Designing a nanobody against the bacterial toxin ParE1/3/4

The starting design is a nanobody that sits against a mostly helical face of ParE1/3/4. All structures and outcomes here are computed predictions, not measurements.

Target sequence: MIDKYKITIPSVVKQDIEEIILYYQKDRNDYARQVYDRLVFRIQTLETFPEKGRIVPELQKNNIIGIREVVESYWRIIYRIENDSVIILAVIDGRRNLDDILIRKLKRKFA

Starting nanobody: EVQLVESGGGVVQPGGSLRLSCVASRITDDDSFIAWYRQTPGNQRDWLATILDSGITLYADSVKGRFTVSRDNAKNTVYLQMNSLRPEDTALYYCRDSFSSYWGQGTLVTVSS

Predicted structure:
Amino acid sequence: MIDKYKITIPSVVKQDIEEIILYYQKDRNDYARQVYDRLVFRIQTLETFPEKGRIVPELQKNNIIGIREVVESYWRIIYRIENDSVIILAVIDGRRNLDDILIRKLKRKFA
Amino acid sequence: EVQLVESGGGVVQPGGSLRLSCVASRITDDDSFIAWYRQTPGNQRDWLATILDSGITLYADSVKGRFTVSRDNAKNTVYLQMNSLRPEDTALYYCRDSFSSYWGQGTLVTVSS
């Protein structure tokens, strides 16, 4: 029924992306650009069939329900579906994945 | 969703300069990653440059060193300064929030003798 979802990216998530870009830009400027392009593209794909992302396993373990992810390279894009919108909640490095990091990021104020 | 309006296009000779503007069409309530694109007939839009909320800038190889993106927050405006223009820069130019699906009408840049 919903053909196209609105993507909402809170300021704290934009900061997640900027930190990633800045980290690579100092030594690997071409790679920083590629990471930016890939993250933007992957996030935009959530406009259609956002249910395609799997439920985040460590959150399900902690009785946090309805939070999904899609993966771009080693980056996990964490989101929820709310009516006709997809709300991006975090972008994190899956290789350094401590449950505490993800939970801390989800507790940030989104406004 | 904030709608962005492109302006500043025109006709310019090779080697010339032009500054494009990208202005919010209503009061903005969100910061955003603003990207510039261009399109020639029959082709997809090509990404050129992005300015992040923090002021970090990214450029496509094809325009690096010739184009500069900047932001004036007091005017809710993002600029694309285009220098050393070439005939192959002739295109319809768009600005867009990187995460939005909205496209404006664009502003035409023609580089010709």

Numbering runs sequentially along each chain, without an antibody scheme. CDR1 lies by toxin K14, CDR2 runs across toxin E18, I21, L22, Q25, R33 and Y36, and CDR3 sets F99 among toxin I9, I17, V40 and I43. Each round mutates the parent, meaning the best nanobody so far.

1. What does S32L/D53I do, given that S32 grazes toxin K14 and D53 makes a backbone hydrogen bond with toxin E18? It comes out ahead in the prediction and becomes the parent. I53 keeps the bond and packs against E18, while L32 stays peripheral. Removing a negative charge beside that glutamate probably relieves repulsion, though neither mutation is tested alone.

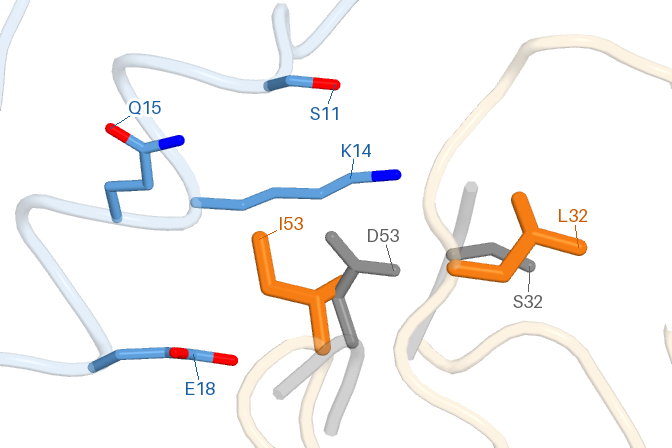
S32L/D53I by toxin K14 and E18, with old side chains gray, new ones orange and toxin residues blue. Here and below, any dashes link polar atoms that lie close in one sampled model; the text goes by what most predictions agree on, which may be fewer bonds.

2. F33 rests on toxin K14, I17 and E18, and S54 bonds to E18 through backbone and side chain, so what follows from F33D/S54G? The modelled interaction gets stronger, and both mutations carry forward. D33 hydrogen-bonds to toxin Y36, and nanobody G54, G55 and I56 all make backbone bonds with E18. Glycine may let the loop curl around the glutamate, although the new tyrosine bond could matter as much.

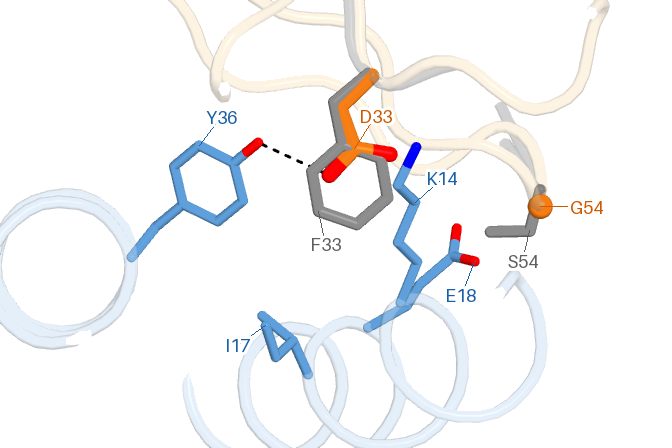
F33D/S54G with toxin K14, I17, E18 and Y36.

3. How does D31L/L32I fare, when D31 hydrogen-bonds to toxin S11 and L32 only brushes toxin K14? Predicted binding is essentially unchanged, so the parent stays. L31 gives up S11 but keeps a backbone bond with K14, suggesting that the S11 contact is dispensable.

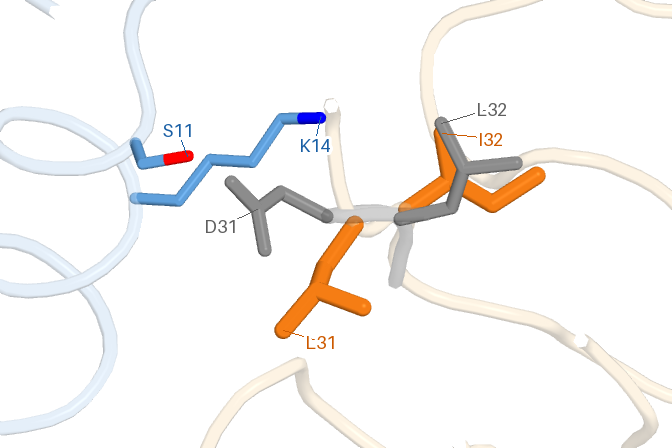
D31L/L32I beside toxin S11 and K14.

4. What about I53L/G55A, where I53 now leans on toxin S11 and K14 and G55 has a backbone bond with toxin E18? It falls far behind in the prediction. L53 retains only S11, and nanobody positions 55 and 56 both lose their E18 bonds. The added methyl may distort a turn that needs glycine, but leucine could share the blame.

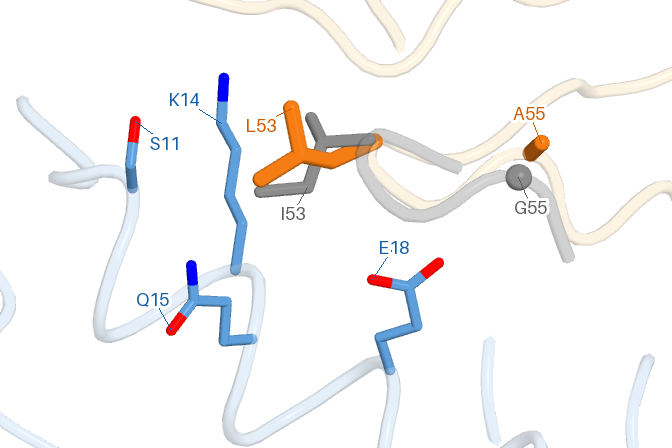
I53L/G55A with toxin S11, K14, Q15 and E18.

5. S98 hydrogen-bonds to toxin Y36 and Q44, and F99 nestles among toxin I9, K14, V40 and I43; what does S98P/F99T change? It is expected to hurt. Proline has no hydroxyl for Y36, and T99 packs against only I9 and V40, though it adds a backbone bond with Q44. Threonine is probably too small for this greasy patch.

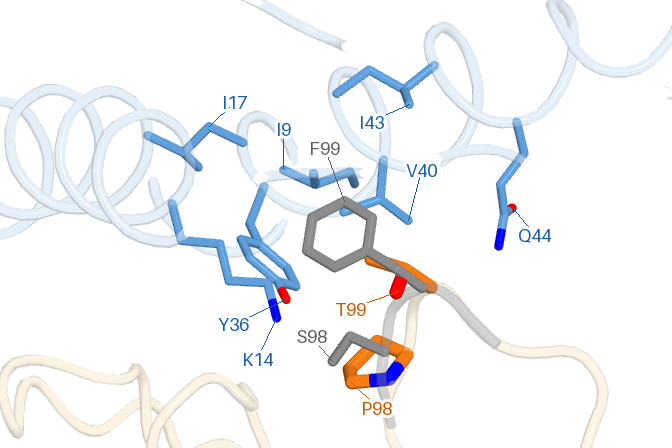
S98P/F99T among toxin I9, Y36, V40, I43 and Q44.

6. What comes of D33T/I56L, with D33 bonded to toxin Y36 and I56 lying against toxin E18 and L22? Predicted binding is sharply reduced. L56 additionally reaches toxin I21 and Q25, but T33 hardly meets Y36, and nanobody S98 stops packing there. The looser hold on the tyrosine plausibly outweighs the added contacts.

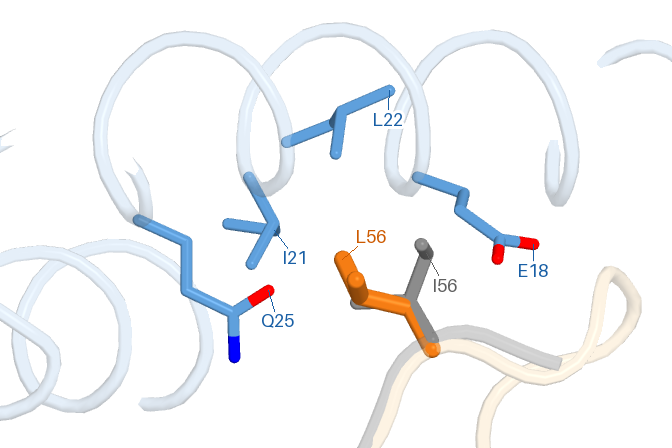
I56L with toxin E18, I21, L22 and Q25.

7. I53 presses on toxin S11 and K14, while S100 skims toxin Q44, so how does I53V/S100T compare? The modelled interaction gets weaker. T100 remains marginal, and V53 trades its packing for a backbone bond with toxin E18, which loses its bonds to nanobody G55 and I56. The shorter side chain may let the loop settle differently.

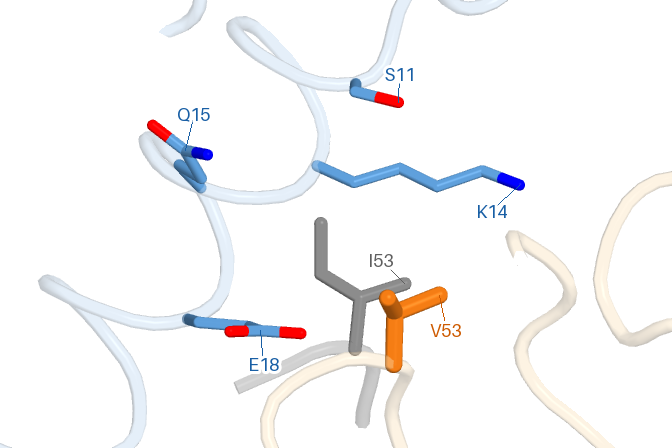
I53V near toxin S11, K14, Q15 and E18.

8. What happens with L32V/L52Y, where L32 grazes toxin K14 and L52 sits between toxin E18, I21 and Y36? The pair is predicted to be severely damaging. The nanobody can no longer be placed reliably, so its contacts are unknown. One guess is that tyrosine overfills a central space suited to leucine.

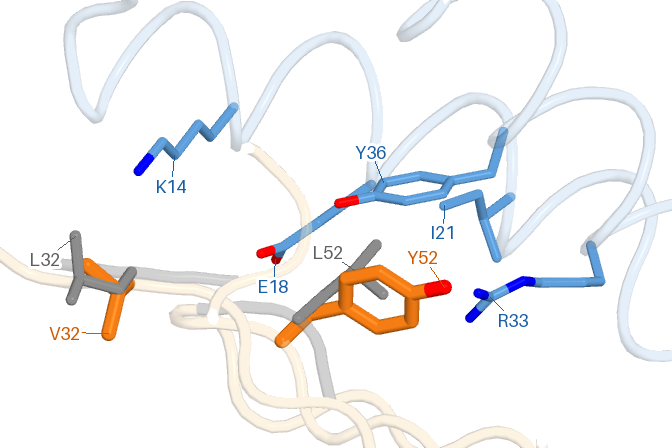
L32V/L52Y with toxin K14, E18, I21 and Y36.

9. And L52V/I53L, which alters that same leucine and the isoleucine against toxin S11 and K14? It comes out far behind in the prediction. V52 misses toxin I21, L53 leaves S11, and the nanobody shifts, gaining a salt bridge from its D31 to K14 but losing the bond from its S98 to toxin Y36. Together, these two side chains seem to set how the nanobody sits.

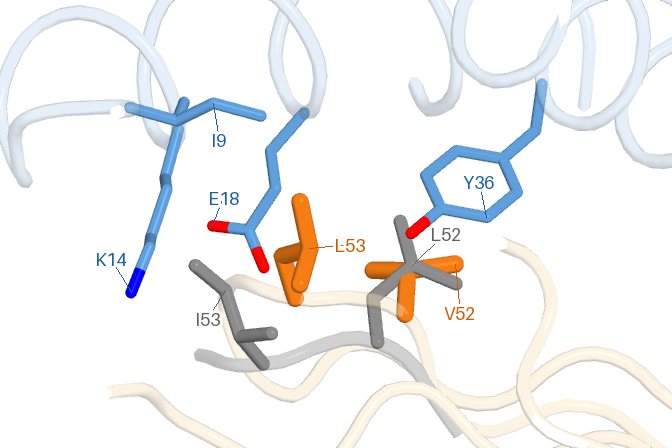
L52V/I53L by toxin I9, K14, E18 and Y36, with the parent overlaid on the new pose.

10. Does D31N/L32V matter, given D31's bond to toxin S11 and L32's faint contact with toxin K14? Predicted binding is reduced. N31 keeps only the backbone bond with K14, and V32 stays at the edge. Losing S11 was tolerated in round 3, so the contacts do not explain this result.

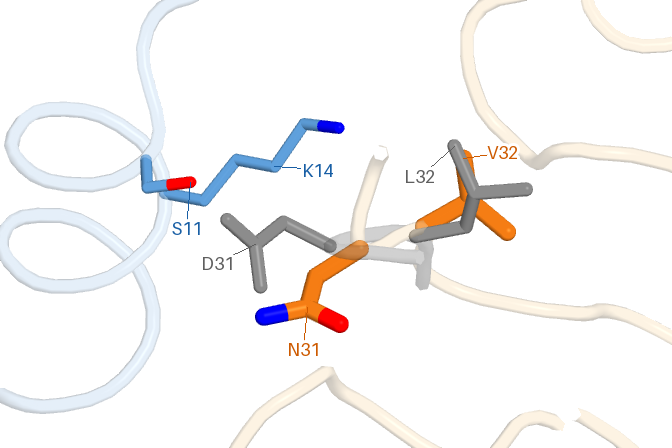
D31N/L32V beside toxin S11 and K14.

11. What of D31E/Y59W, replacing that S11-bonded aspartate and a tyrosine that just reaches toxin R33? It is predicted to be tolerated, with no gain, and the parent stands. E31 lets go of toxin S11, while W59 brushes toxin N29 and R33. Neither side chain appears to bear much load.

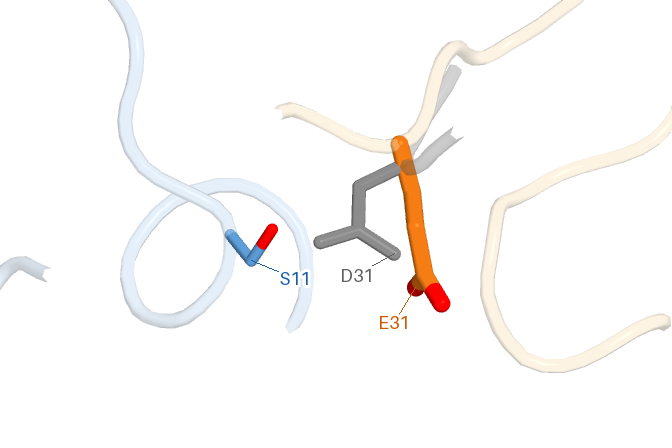
D31E next to toxin S11.

12. Y59 and R96 only skim toxin R33 and Q44, respectively; what is the effect of Y59H/R96W? The modelled interaction gets much weaker. H59 grazes toxin N29, W96 finds no lasting partner, and nanobody T50 and L58 come off toxin Y36. The harm may be indirect, perhaps through altered packing within the nanobody.

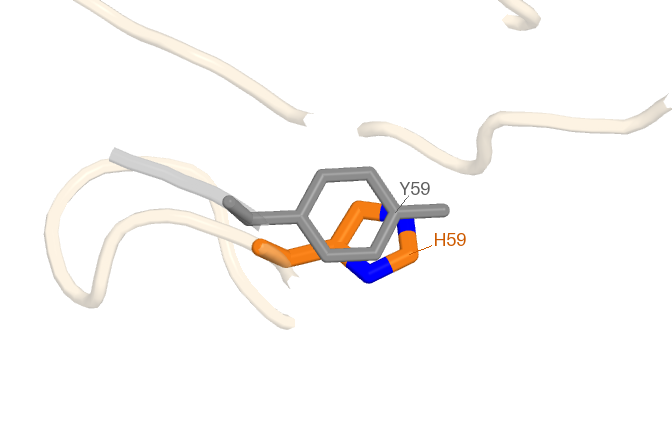
Y59H, with no toxin residue near enough to draw.

13. Where does G55R/T57Y lead, when G55 and T57 make backbone bonds with toxin E18 and Q25, respectively? It is expected to hurt badly, and no dependable binding geometry emerges. Arginine might seem a natural partner for glutamate, but the turn may need glycine's flexibility. The bulky tyrosine could also be responsible.

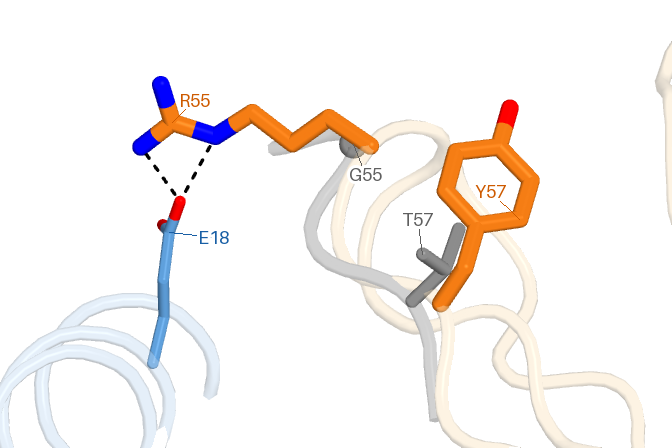
G55R/T57Y with toxin E18.

14. How does G55A/S98Y do, with G55 bonded to toxin E18 and S98 to toxin Y36 and Q44? Predicted binding drops steeply. All those bonds disappear, although Y98 still lies against Y36. Every replacement of G55 so far accompanies a large loss, which points to the glycine without isolating it.

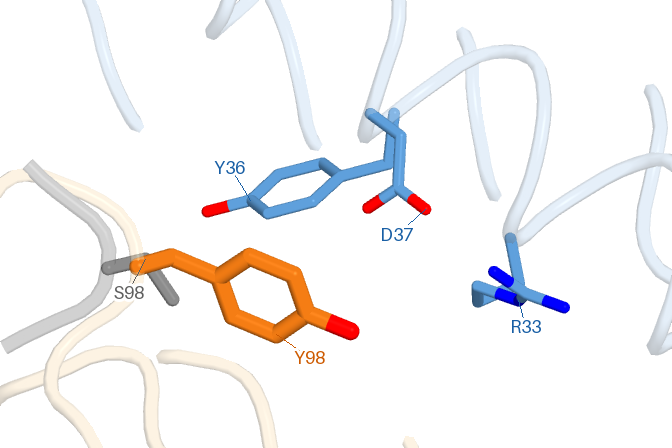
S98Y near toxin R33, Y36 and D37.

15. L58 lies across toxin I21, R33 and Y36, and S98 bonds to that tyrosine, so what does L58F/S98P bring? It draws level in the prediction and is not kept. F58 adds toxin A32, while P98 loses Y36 but retains the backbone bond with toxin Q44. Either phenylalanine offsets a cost of proline, or the loss in round 5 owes more to F99T.

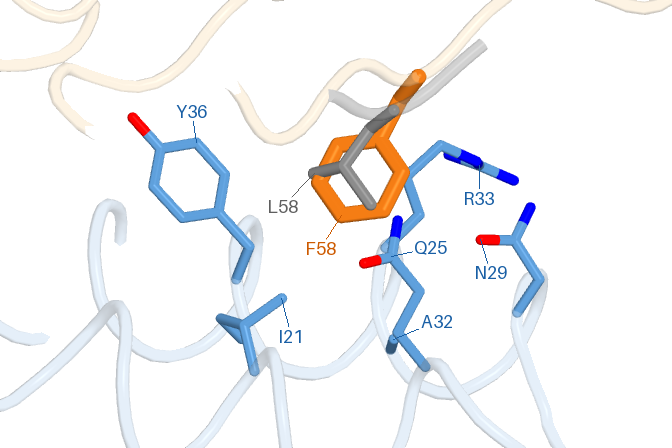
L58F among toxin I21, A32, R33 and Y36.

16. What does D30T/I56T do, where nanobody D30 has no stable contact and I56 rests on toxin E18 and L22? Predicted binding is improved, making this the parent. T56 preserves the packing and backbone bond and adds a side-chain hydrogen bond to E18. Threonine likely suits this spot by combining a branched shape with a hydroxyl. T30 remains unengaged, though removing a charge could contribute.

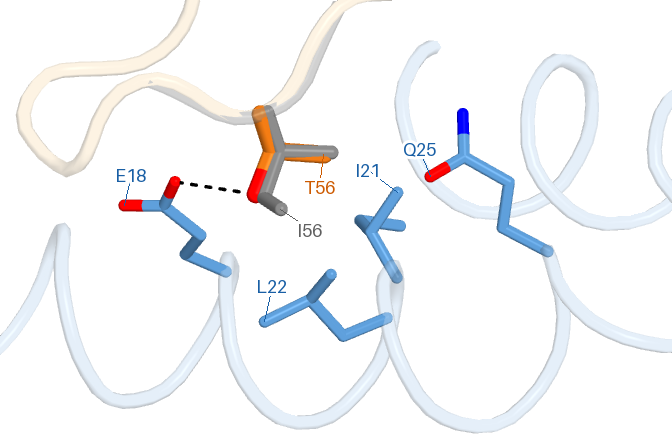
I56T with toxin E18, I21, L22 and Q25.

17. T50 meets toxin Y36, and L58 spans toxin I21, R33 and Y36; how does T50S/L58R turn out? It is predicted to be damaging and is dropped. S50 falls out of contact, and R58 packs only against R33, another positive residue. Lost nonpolar cover around Y36 is a likely cause.

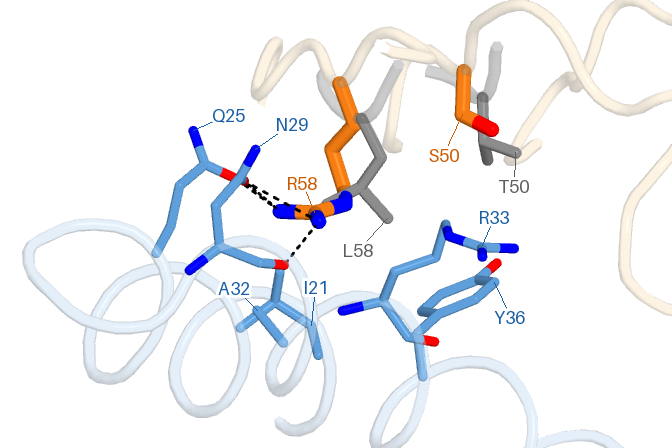
T50S/L58R by toxin I21, R33 and Y36.

The best design comes from round 16 and carries D30T/S32L/F33D/D53I/S54G/I56T. It is far ahead of the start in the prediction, with a confidently modelled interface.

Final nanobody: EVQLVESGGGVVQPGGSLRLSCVASRITDTDLDIAWYRQTPGNQRDWLATILIGGTTLYADSVKGRFTVSRDNAKNTVYLQMNSLRPEDTALYYCRDSFSSYWGQGTLVTVSS

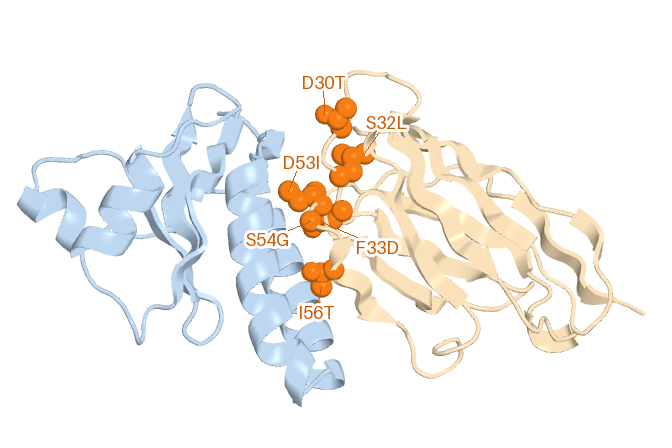
The final complex, with the toxin pale blue, the nanobody pale orange and side chains that differ from the start as orange spheres.

The predictions favor a binder built around toxin E18 and Y36, although paired mutations leave individual credit uncertain. E18 suits an uncharged loop rich in hydrogen-bond donors, here nanobody G54, G55 and T56. Y36 suits polar partners, nanobody D33 and S98, surrounded by packing from T50, L52 and a hydrophobic residue at 58. Nanobody I53 covers toxin S11, K14 and Q15, and the large ring of nanobody F99 covers toxin I9 and V40.

On the nanobody, the predictions argue against an acid at 53, replacing G55, resizing L52, shrinking I53 or F99, and putting arginine at 58. Positions 31, 32 and 59 accept some substitutions, but a faint contact is no guarantee that a residue can be changed freely.